Substitutions in an antibody Fv against COP9 signalosome subunit 9

The target was the PCI domain of COP9 signalosome complex subunit 9 from Eremothecium gossypii: EVLHAVLDPKAVHFKQFWLSSVDRDESELLEVLCFGNYGDLNAIQSCEEWKDAIESKLRTLTLLGLCEVPSELEYDQAMASCCIPDDVILEQRMVELQAQVHFQLDSVGRRIKVLR

The starting Fv, numbered sequentially along each chain, was: VH: DVQLQESGPSLVKPSQTLSLTCSVTGDSDSLAFLSWIRKFPGNRLEYMGYVFRSGRTFYNPSLKSRISITRDTSKNQYYLDLNSVTTEDTATYYCANYNLSYWGQGTLVTVSA VL: DIVLTQSPATLSVTPGNSVSLSCRASQSVNAFVHWYQQKSHESPRLLIKYANNLVSGIPSRFRGRGRGTRFRLSINSVETEDFGMYFCQQGYNSPATFGGGTKLEIK

This is the structural model for those sequences.
Amino acid sequence: EVLHAVLDPKAVHFKQFWLSSVDRDESELLEVLCFGNYGDLNAIQSCEEWKDAIESKLRTLTLLGLCEVPSELEYDQAMASCCIPDDVILEQRMVELQAQVHFQLDSVGRRIKVLR
Amino acid sequence: DVQLQESGPSLVKPSQTLSLTCSVTGDSDSLAFLSWIRKFPGNRLEYMGYVFRSGRTFYNPSLKSRISITRDTSKNQYYLDLNSVTTEDTATYYCANYNLSYWGQGTLVTVSA
Amino acid sequence: DIVLTQSPATLSVTPGNSVSLSCRASQSVNAFVHWYQQKSHESPRLLIKYANNLVSGIPSRFRGRGRGTRFRLSINSVETEDFGMYFCQQGYNSPATFGGGTKLEIK
């Protein structure tokens, strides 16, 4: 069940999984997913087979964290903070977050306007 | 909301073990990993280590032989033990959540003969 | 360990003027620099995460920028409550490390 949520690009809520977890490695993964960011990937010791999925999820969760308040985010800075390699992937991840965040993308000016 | 409060002795003699408690109040989010940081005289900050809800720890390599961070979930408390202290361990000690967005008030520990 | 060098060590300013504080990393830390304010007798307070992301509840006169090895914190139109210590911190490489701080004081 946790793996299915990690693999689902639209799943961003892990707190109930974390509170009910009993497995040590799963609990630590969920703790990082609930409270951490991409820079905390190395704190997760045992999940090698899930590594790519976990990394992708942490990039998305970090991006969601940048959208906490109304603001304007430059693409270059958002991509650096989330280790996202290009504009298309950044924009795709923003679209995947549209249930969570109200925003406008300016692909020419390369800015994200976070609305609330 | 979460609140963090450090407690323990303010004076410790050299060669003894420095022991501090961080008490956490607030919602269940406060049961997540917890960090210890210290601030030396002269404003130098050092990240000491953290403990996961599971009990697994990370320690700054500079302290690894002397430091122990533990927790008691039933009391919502976290503990710092630093062995074999010297006067160079005199500092203000803080507990904080993992991403350092919530800090305790800090407690000054002086190591003096 | 990654060394963060903050300059100047002390910055004197008249309220209403703007200032810029510098943080330089000994090697690239991408955008993983965070800024803290610490007033006398208080705990550190997180202001900016990921070089330029303003934390909720922090006044918009605070602005961060930078990536790689060079970072700056700017305060437009300094107010009397802004005086105190400012620290940068990197979270890119373990262990996390802090700069030596810049003291912002009234001129």

All structures and binding outcomes here are computer predictions rather than measurements.

Round 1 changed F to K at VH position 52, S to H at VH 54 and N to F at VL 30. VH F52 had rested against target E28, E31, V32 and A43, VH S54 had hydrogen-bonded to target E28, and VL N30 had grazed target A80 and C83. Predicted affinity came out far behind the starting design. No reliable pose emerged, although losing the broad aromatic contact was a plausible cause.

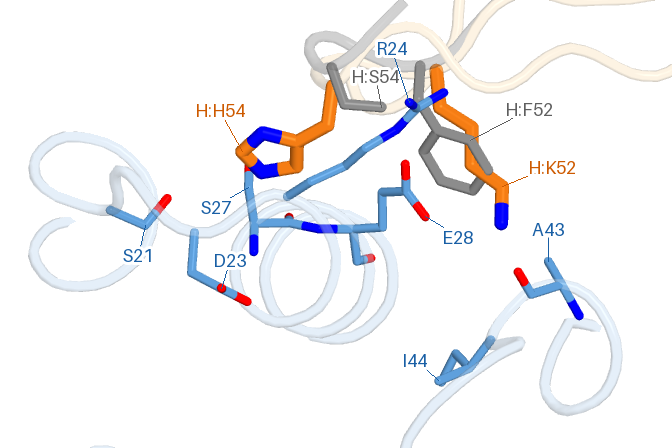
VH F52K and S54H overlaid on the earlier pose near target R24, E28 and A43, with old side chains gray, new ones orange and target residues blue. Only one of the repeated predictions is pictured each time, with dashes for its possible hydrogen bonds; a bond that most other predictions lack is treated as absent in the text.

Round 2 changed F to L at VH position 33, where the phenylalanine had touched target E31 and hydrogen-bonded to it through the backbone. The variant was predicted to bind more loosely. Its placement was uncertain, leaving the loss unexplained.

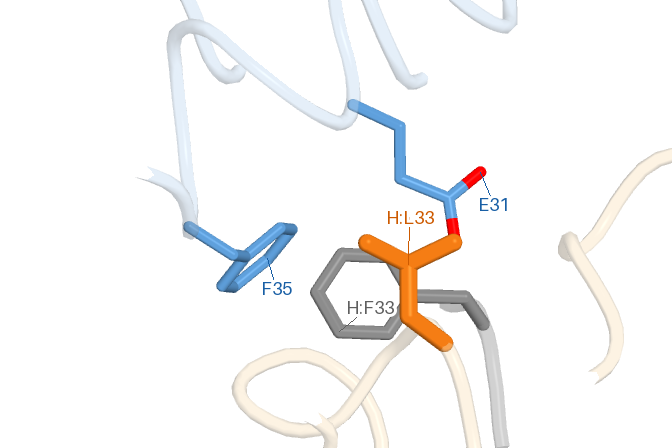
VH F33L beside target E31 and F35.

Round 3 changed S to T at VH position 54, N to R at VH 99 and N to S at VL 52. VH S54 had contacted target R24 and E28, VH N99 had lacked a stable partner, and VL N52 had touched target Q77. Together the substitutions increased predicted affinity, giving a new lead. VH T54 added a backbone hydrogen bond to target R24, while VL S52 only brushed Q77. VH R99 lay against target F35 and hydrogen-bonded to the backbone of C34 and F35. The added bonds probably helped, though this round could not apportion credit.

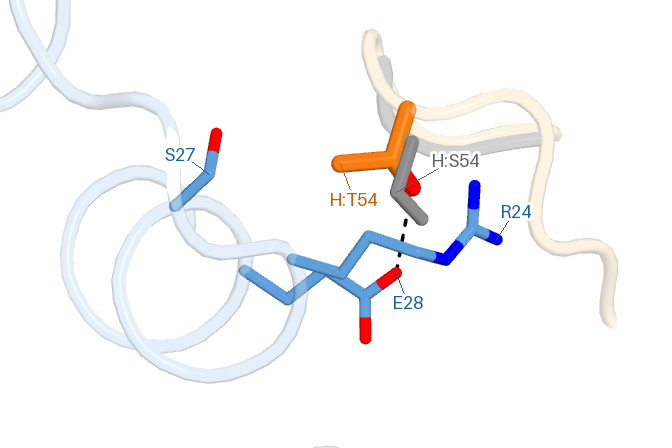
VH S54T beside target R24, S27 and E28.

Round 4 changed Y to K at VH position 98, where the tyrosine had touched and hydrogen-bonded to target D40. The binder ended up with about the same predicted affinity, and the current lead was retained. The lysine formed a salt bridge with D40, apparently an even exchange for the hydrogen bond.

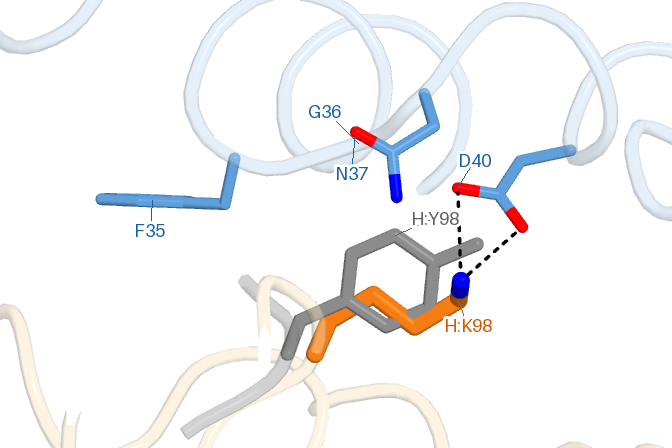
VH Y98K near target F35, G36 and D40.

Round 5 changed R back to N at VH position 99, removing the arginine that had engaged target C34 and F35. This variant was predicted to bind less tightly than the current lead. The asparagine found no lasting contact. The reversal isolated the arginine's value, which probably lay in its length and its ability to donate hydrogen bonds to backbone carbonyls.

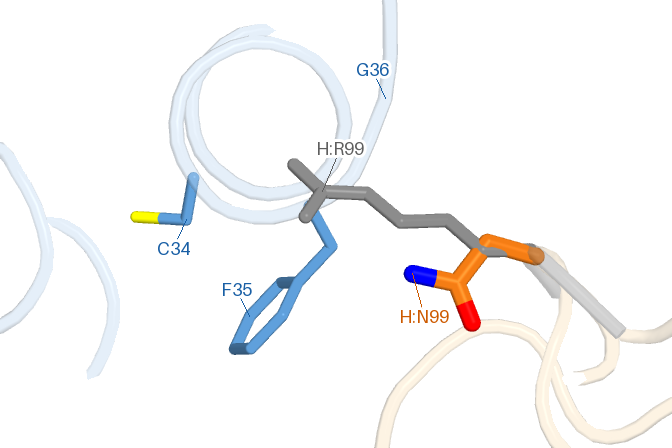
VH R99N near target C34, F35 and G36.

Round 6 changed S to P at VH position 28, F to Q at VH 33 and R to S at VH 53. VH S28 had contacted target K15 and L19, VH F33 target E31 and V32, and VH R53 target W18 and E31. The binder bearing these was expected to stick less well than the current lead. The proline made no persistent contact, and the glutamine and serine held E31 but gave up V32 and W18. Any of these losses could have contributed.

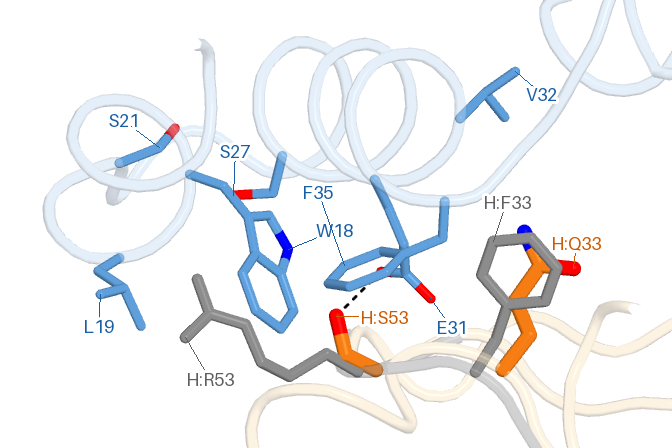
VH R53S and F33Q near target W18, E31 and V32.

Round 7 changed G to A at VL position 91, which had skimmed target G39. Modelled affinity fell behind the current lead. The alanine had no regular partner, and VH contacts with target W18 and L19 lapsed. The loop may have needed glycine's flexibility, but the contacts gave no clear explanation.

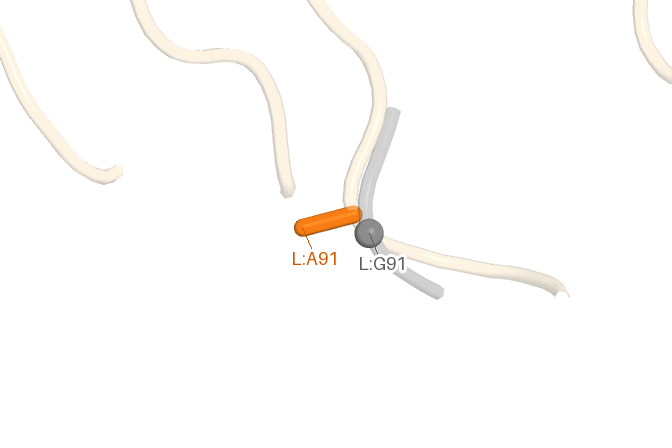
VL G91A, with no target residue close enough to show.

Round 8 changed F to Y at VH position 33, N to H at VL 53 and Y to K at VL 92. VH F33 had contacted target E31 and V32, VL N53 had hydrogen-bonded to the backbone of target L66, and VL Y92 had grazed target G39. Predicted binding was much looser. Without a dependable structure, no single substitution could be blamed.

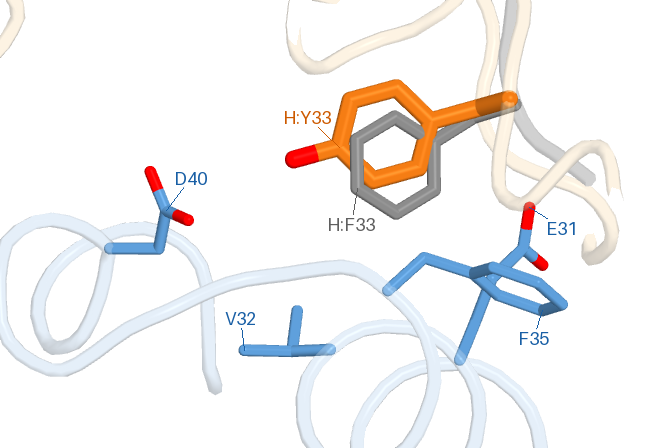
VH F33Y overlaid on the earlier pose near target E31, V32 and F35.

Round 9 changed D to E at VH position 29, where the aspartate had formed a salt bridge with target K15 and touched F35. Introducing glutamate decreased predicted affinity. It lost both contacts and lay against target L19, suggesting that the same charge on a longer side chain was poorly placed.

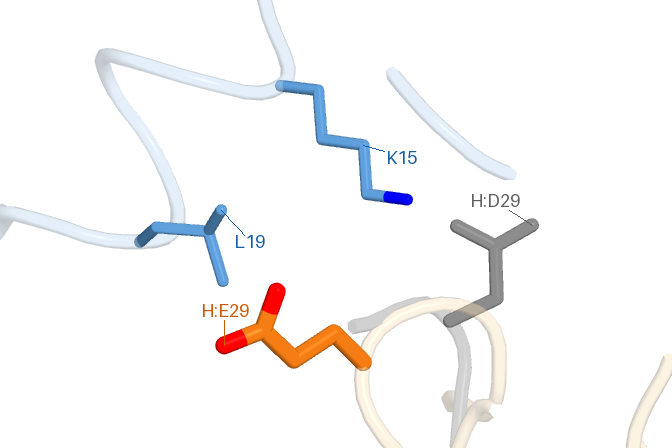
VH D29E near target K15 and L19, with the old binder overlaid on the new pose.

Round 10 changed F to I at VL position 32, where the ring had rested on target Y38, G39 and S81. The binder ended up binding better in the prediction and became the current lead. The isoleucine touched target Y38 and C83, while VH Y50 gained a hydrogen bond to target D40 and VH Y98 reached target G36. A smaller hydrophobic group may have let neighbouring loops settle more favorably.

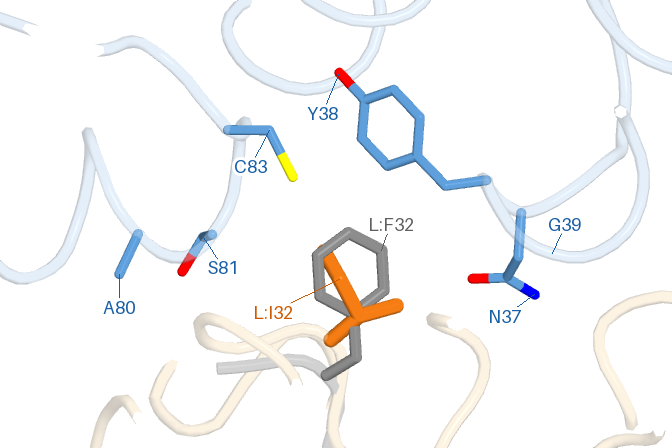
VL F32I among target Y38, G39, S81 and C83.

Round 11 changed N to L at VL position 30, A to G at VL 31 and G to I at VL 91. VL N30 had touched target A80 and C83, and VL A31 target A80 and S81, while VL G91 had shared a backbone hydrogen bond with target G39. The variant was predicted to bind less tightly than the current lead. The leucine kept only C83, the glycine hydrogen-bonded to A80 and S81, and the isoleucine traded the G39 bond for contact with target N37. As in round 7, replacing VL G91 was a possible cause.

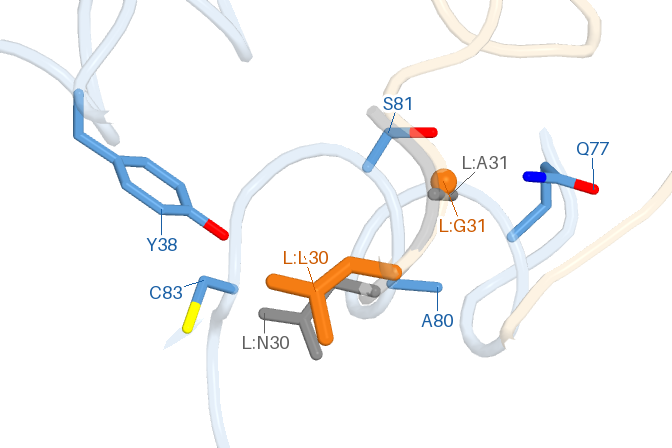
VL A31G and N30L near target A80, S81 and C83.

Round 12 changed R to Y at VH position 56, A to I at VL 31 and S to T at VL 52. VH R56 had formed a salt bridge with target E28 and a hydrogen bond to the A43 backbone. VL A31 had sat against target A80 and S81, and VL S52 against target Q77. This binder was expected to stick far less well and could not be placed reliably. Lost charge pairing or crowding near A80 might have been responsible.

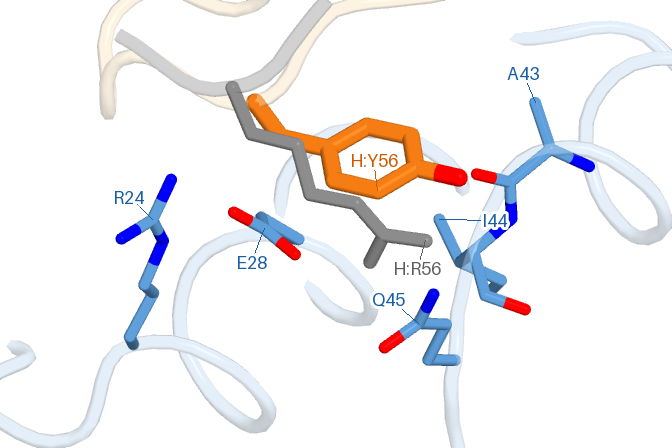
VH R56Y overlaid on the earlier pose near target E28, A43 and Q45.

Round 13 changed Y to E at VL position 92, where the tyrosine had leaned on target C83. Computed affinity came out behind the current lead. The glutamate merely brushed target Y38, and the backbone bond between VL A31 and target A80 disappeared. A carboxylate probably made a poor replacement for a ring at this uncharged patch.

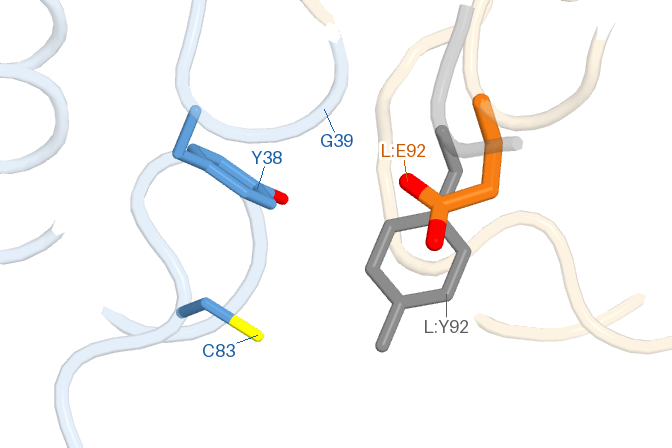
VL Y92E near target Y38, G39 and C83.

Round 14 changed F to L at VH position 33, Y to F at VH 98 and A to G at VL 31. VH F33 had contacted target E31, VH Y98 had touched target F35 and G36 and hydrogen-bonded to the F35 backbone, and VL A31 had met target A80 and S81. Predicted binding was tighter, and all three were carried forward. VH L33 and VL G31 preserved the backbone bonds to target E31 and A80, while VH F98 rested on target G36 and D40. The contacts did not explain the gain. Since the leucine alone had lost in round 2, either its effect depended on context or the other substitutions outweighed it.

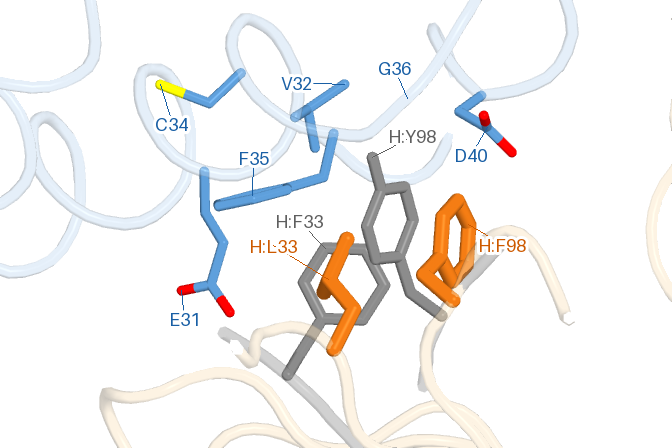
VH Y98F and F33L near target E31, F35, G36 and D40.

Round 15 changed A to T at VH position 32, R to N at VH 56 and G to I at VL 31. VH A32 had nestled against target W18, E31 and F35, VH R56 had paired with target E28, and VL G31 had bonded to target A80. These substitutions sharply decreased predicted affinity and left no trustworthy pose. As in round 12, removal of the arginine coincided with added bulk at VL 31, so their effects could not be separated.

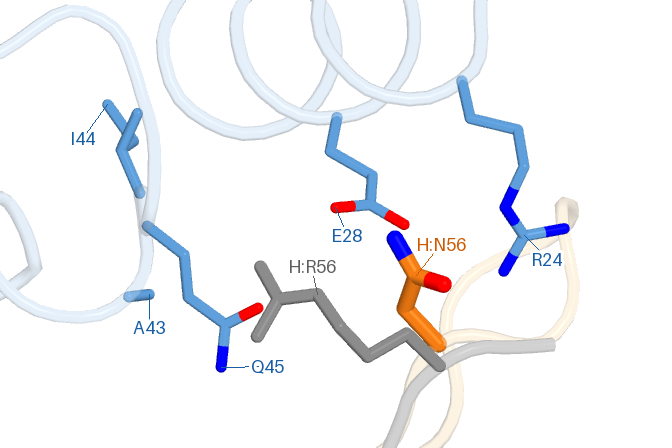
VH R56N overlaid on the earlier pose near target E28, A43 and Q45.

Round 16 changed A to K at VL position 96, which had made no sustained target contact. The binder ended up with better predicted binding and became the current lead. The lysine only just reached target D40, and VL K49 gained a hydrogen bond to the backbone of target G65. Attraction to the acidic D40 may have helped even without a salt bridge.

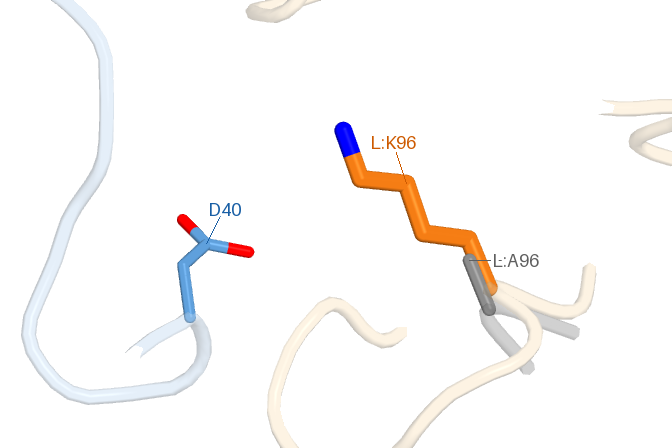
VL A96K near target D40.

Round 17 changed G to Y at VL position 31, where the glycine's backbone had hydrogen-bonded to that of target A80. The variant was predicted to bind far less tightly than the current lead. The tyrosine touched target D76, Q77, A80 and S81 and hydrogen-bonded to the Q77 backbone, but the glycine's bond was gone and VL Y50 lost target S81. Despite its wider contact, the ring probably disturbed the close fit against this helix.

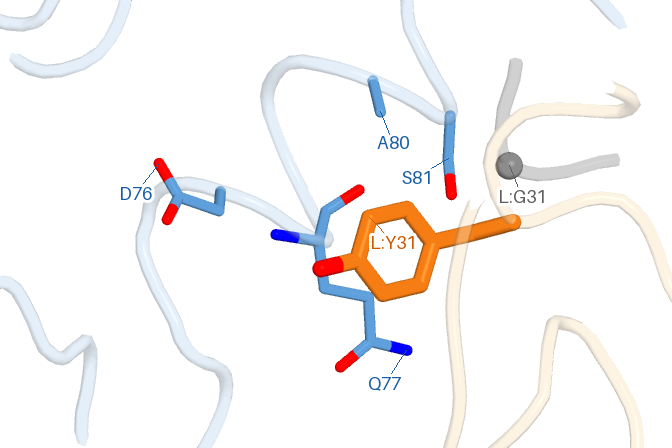
VL G31Y beside target D76, Q77, A80 and S81.

Round 18 changed A to I at VH position 32, L to Y at VH 33 and N to D at VL 53. VH A32 had touched target W18, E31 and F35, VH L33 had contacted target E31, and VL N53 had bonded to the backbone of target L66. This binder was expected to stick much less well, and its pose was unresolved. Crowding near E31 was plausible, as was losing the asparagine's hydrogen bond donor.

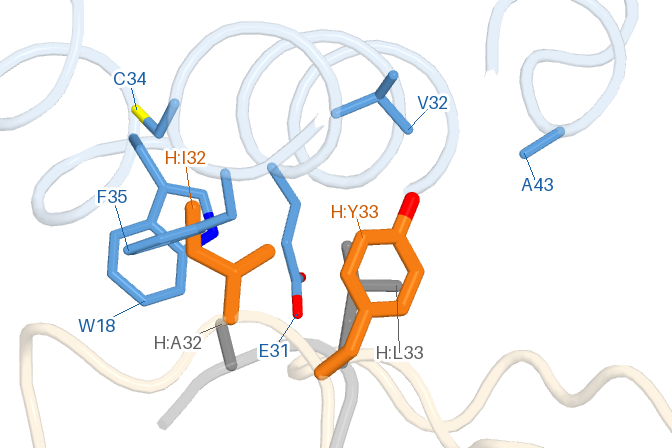
VH A32I and L33Y overlaid on the earlier pose near target W18, E31 and F35.

The best design came from round 16, with a confidently modelled interface and far better predicted binding than the start. It carried L33, T54, F98 and R99 in VH and G31, I32, S52 and K96 in VL: VH: DVQLQESGPSLVKPSQTLSLTCSVTGDSDSLALLSWIRKFPGNRLEYMGYVFRTGRTFYNPSLKSRISITRDTSKNQYYLDLNSVTTEDTATYYCANFRLSYWGQGTLVTVSA VL: DIVLTQSPATLSVTPGNSVSLSCRASQSVNGIVHWYQQKSHESPRLLIKYASNLVSGIPSRFRGRGRGTRFRLSINSVETEDFGMYFCQQGYNSPKTFGGGTKLEIK

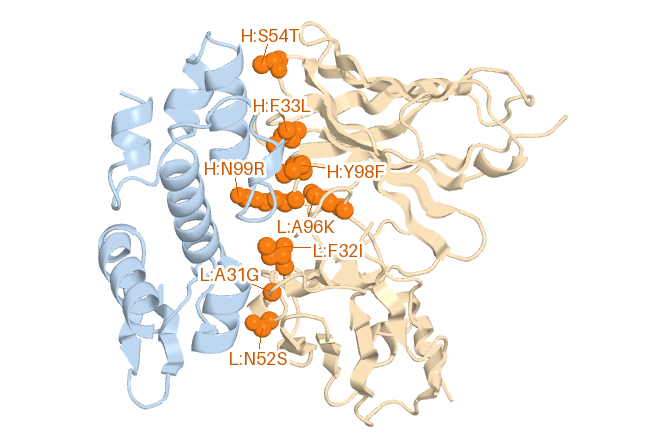
The final complex, with the target pale blue, the binder pale orange and side chains that differ from the start as orange spheres.

Overall, the predictions favored arginine at VH 99 to reach the backbone of target C34 and F35, lysine at VL 96 near target D40, and isoleucine over phenylalanine at VL 32. They also favored glycine or alanine at VL 31, glycine at VL 91, tyrosine over glutamate at VL 92 and aspartate over glutamate at VH 29. VH 98 accepted tyrosine, lysine or phenylalanine.

The surface around target W18, E28 and E31 was held by a small VH A32, an aromatic VH F52, a hydrogen-bonding VH T54 and the arginines at VH 53 and 56. On the other side, VL Y50 and N53 met target L66, and VL K49 paired with target E68. These residues seemed worth keeping, though none was tested alone. The clearest thing to avoid was bulk at VL 31; enlarging VH 32, placing tyrosine at VH 33 and replacing VH R56 or VL N53 were also suspect, but only on the evidence of combined substitutions.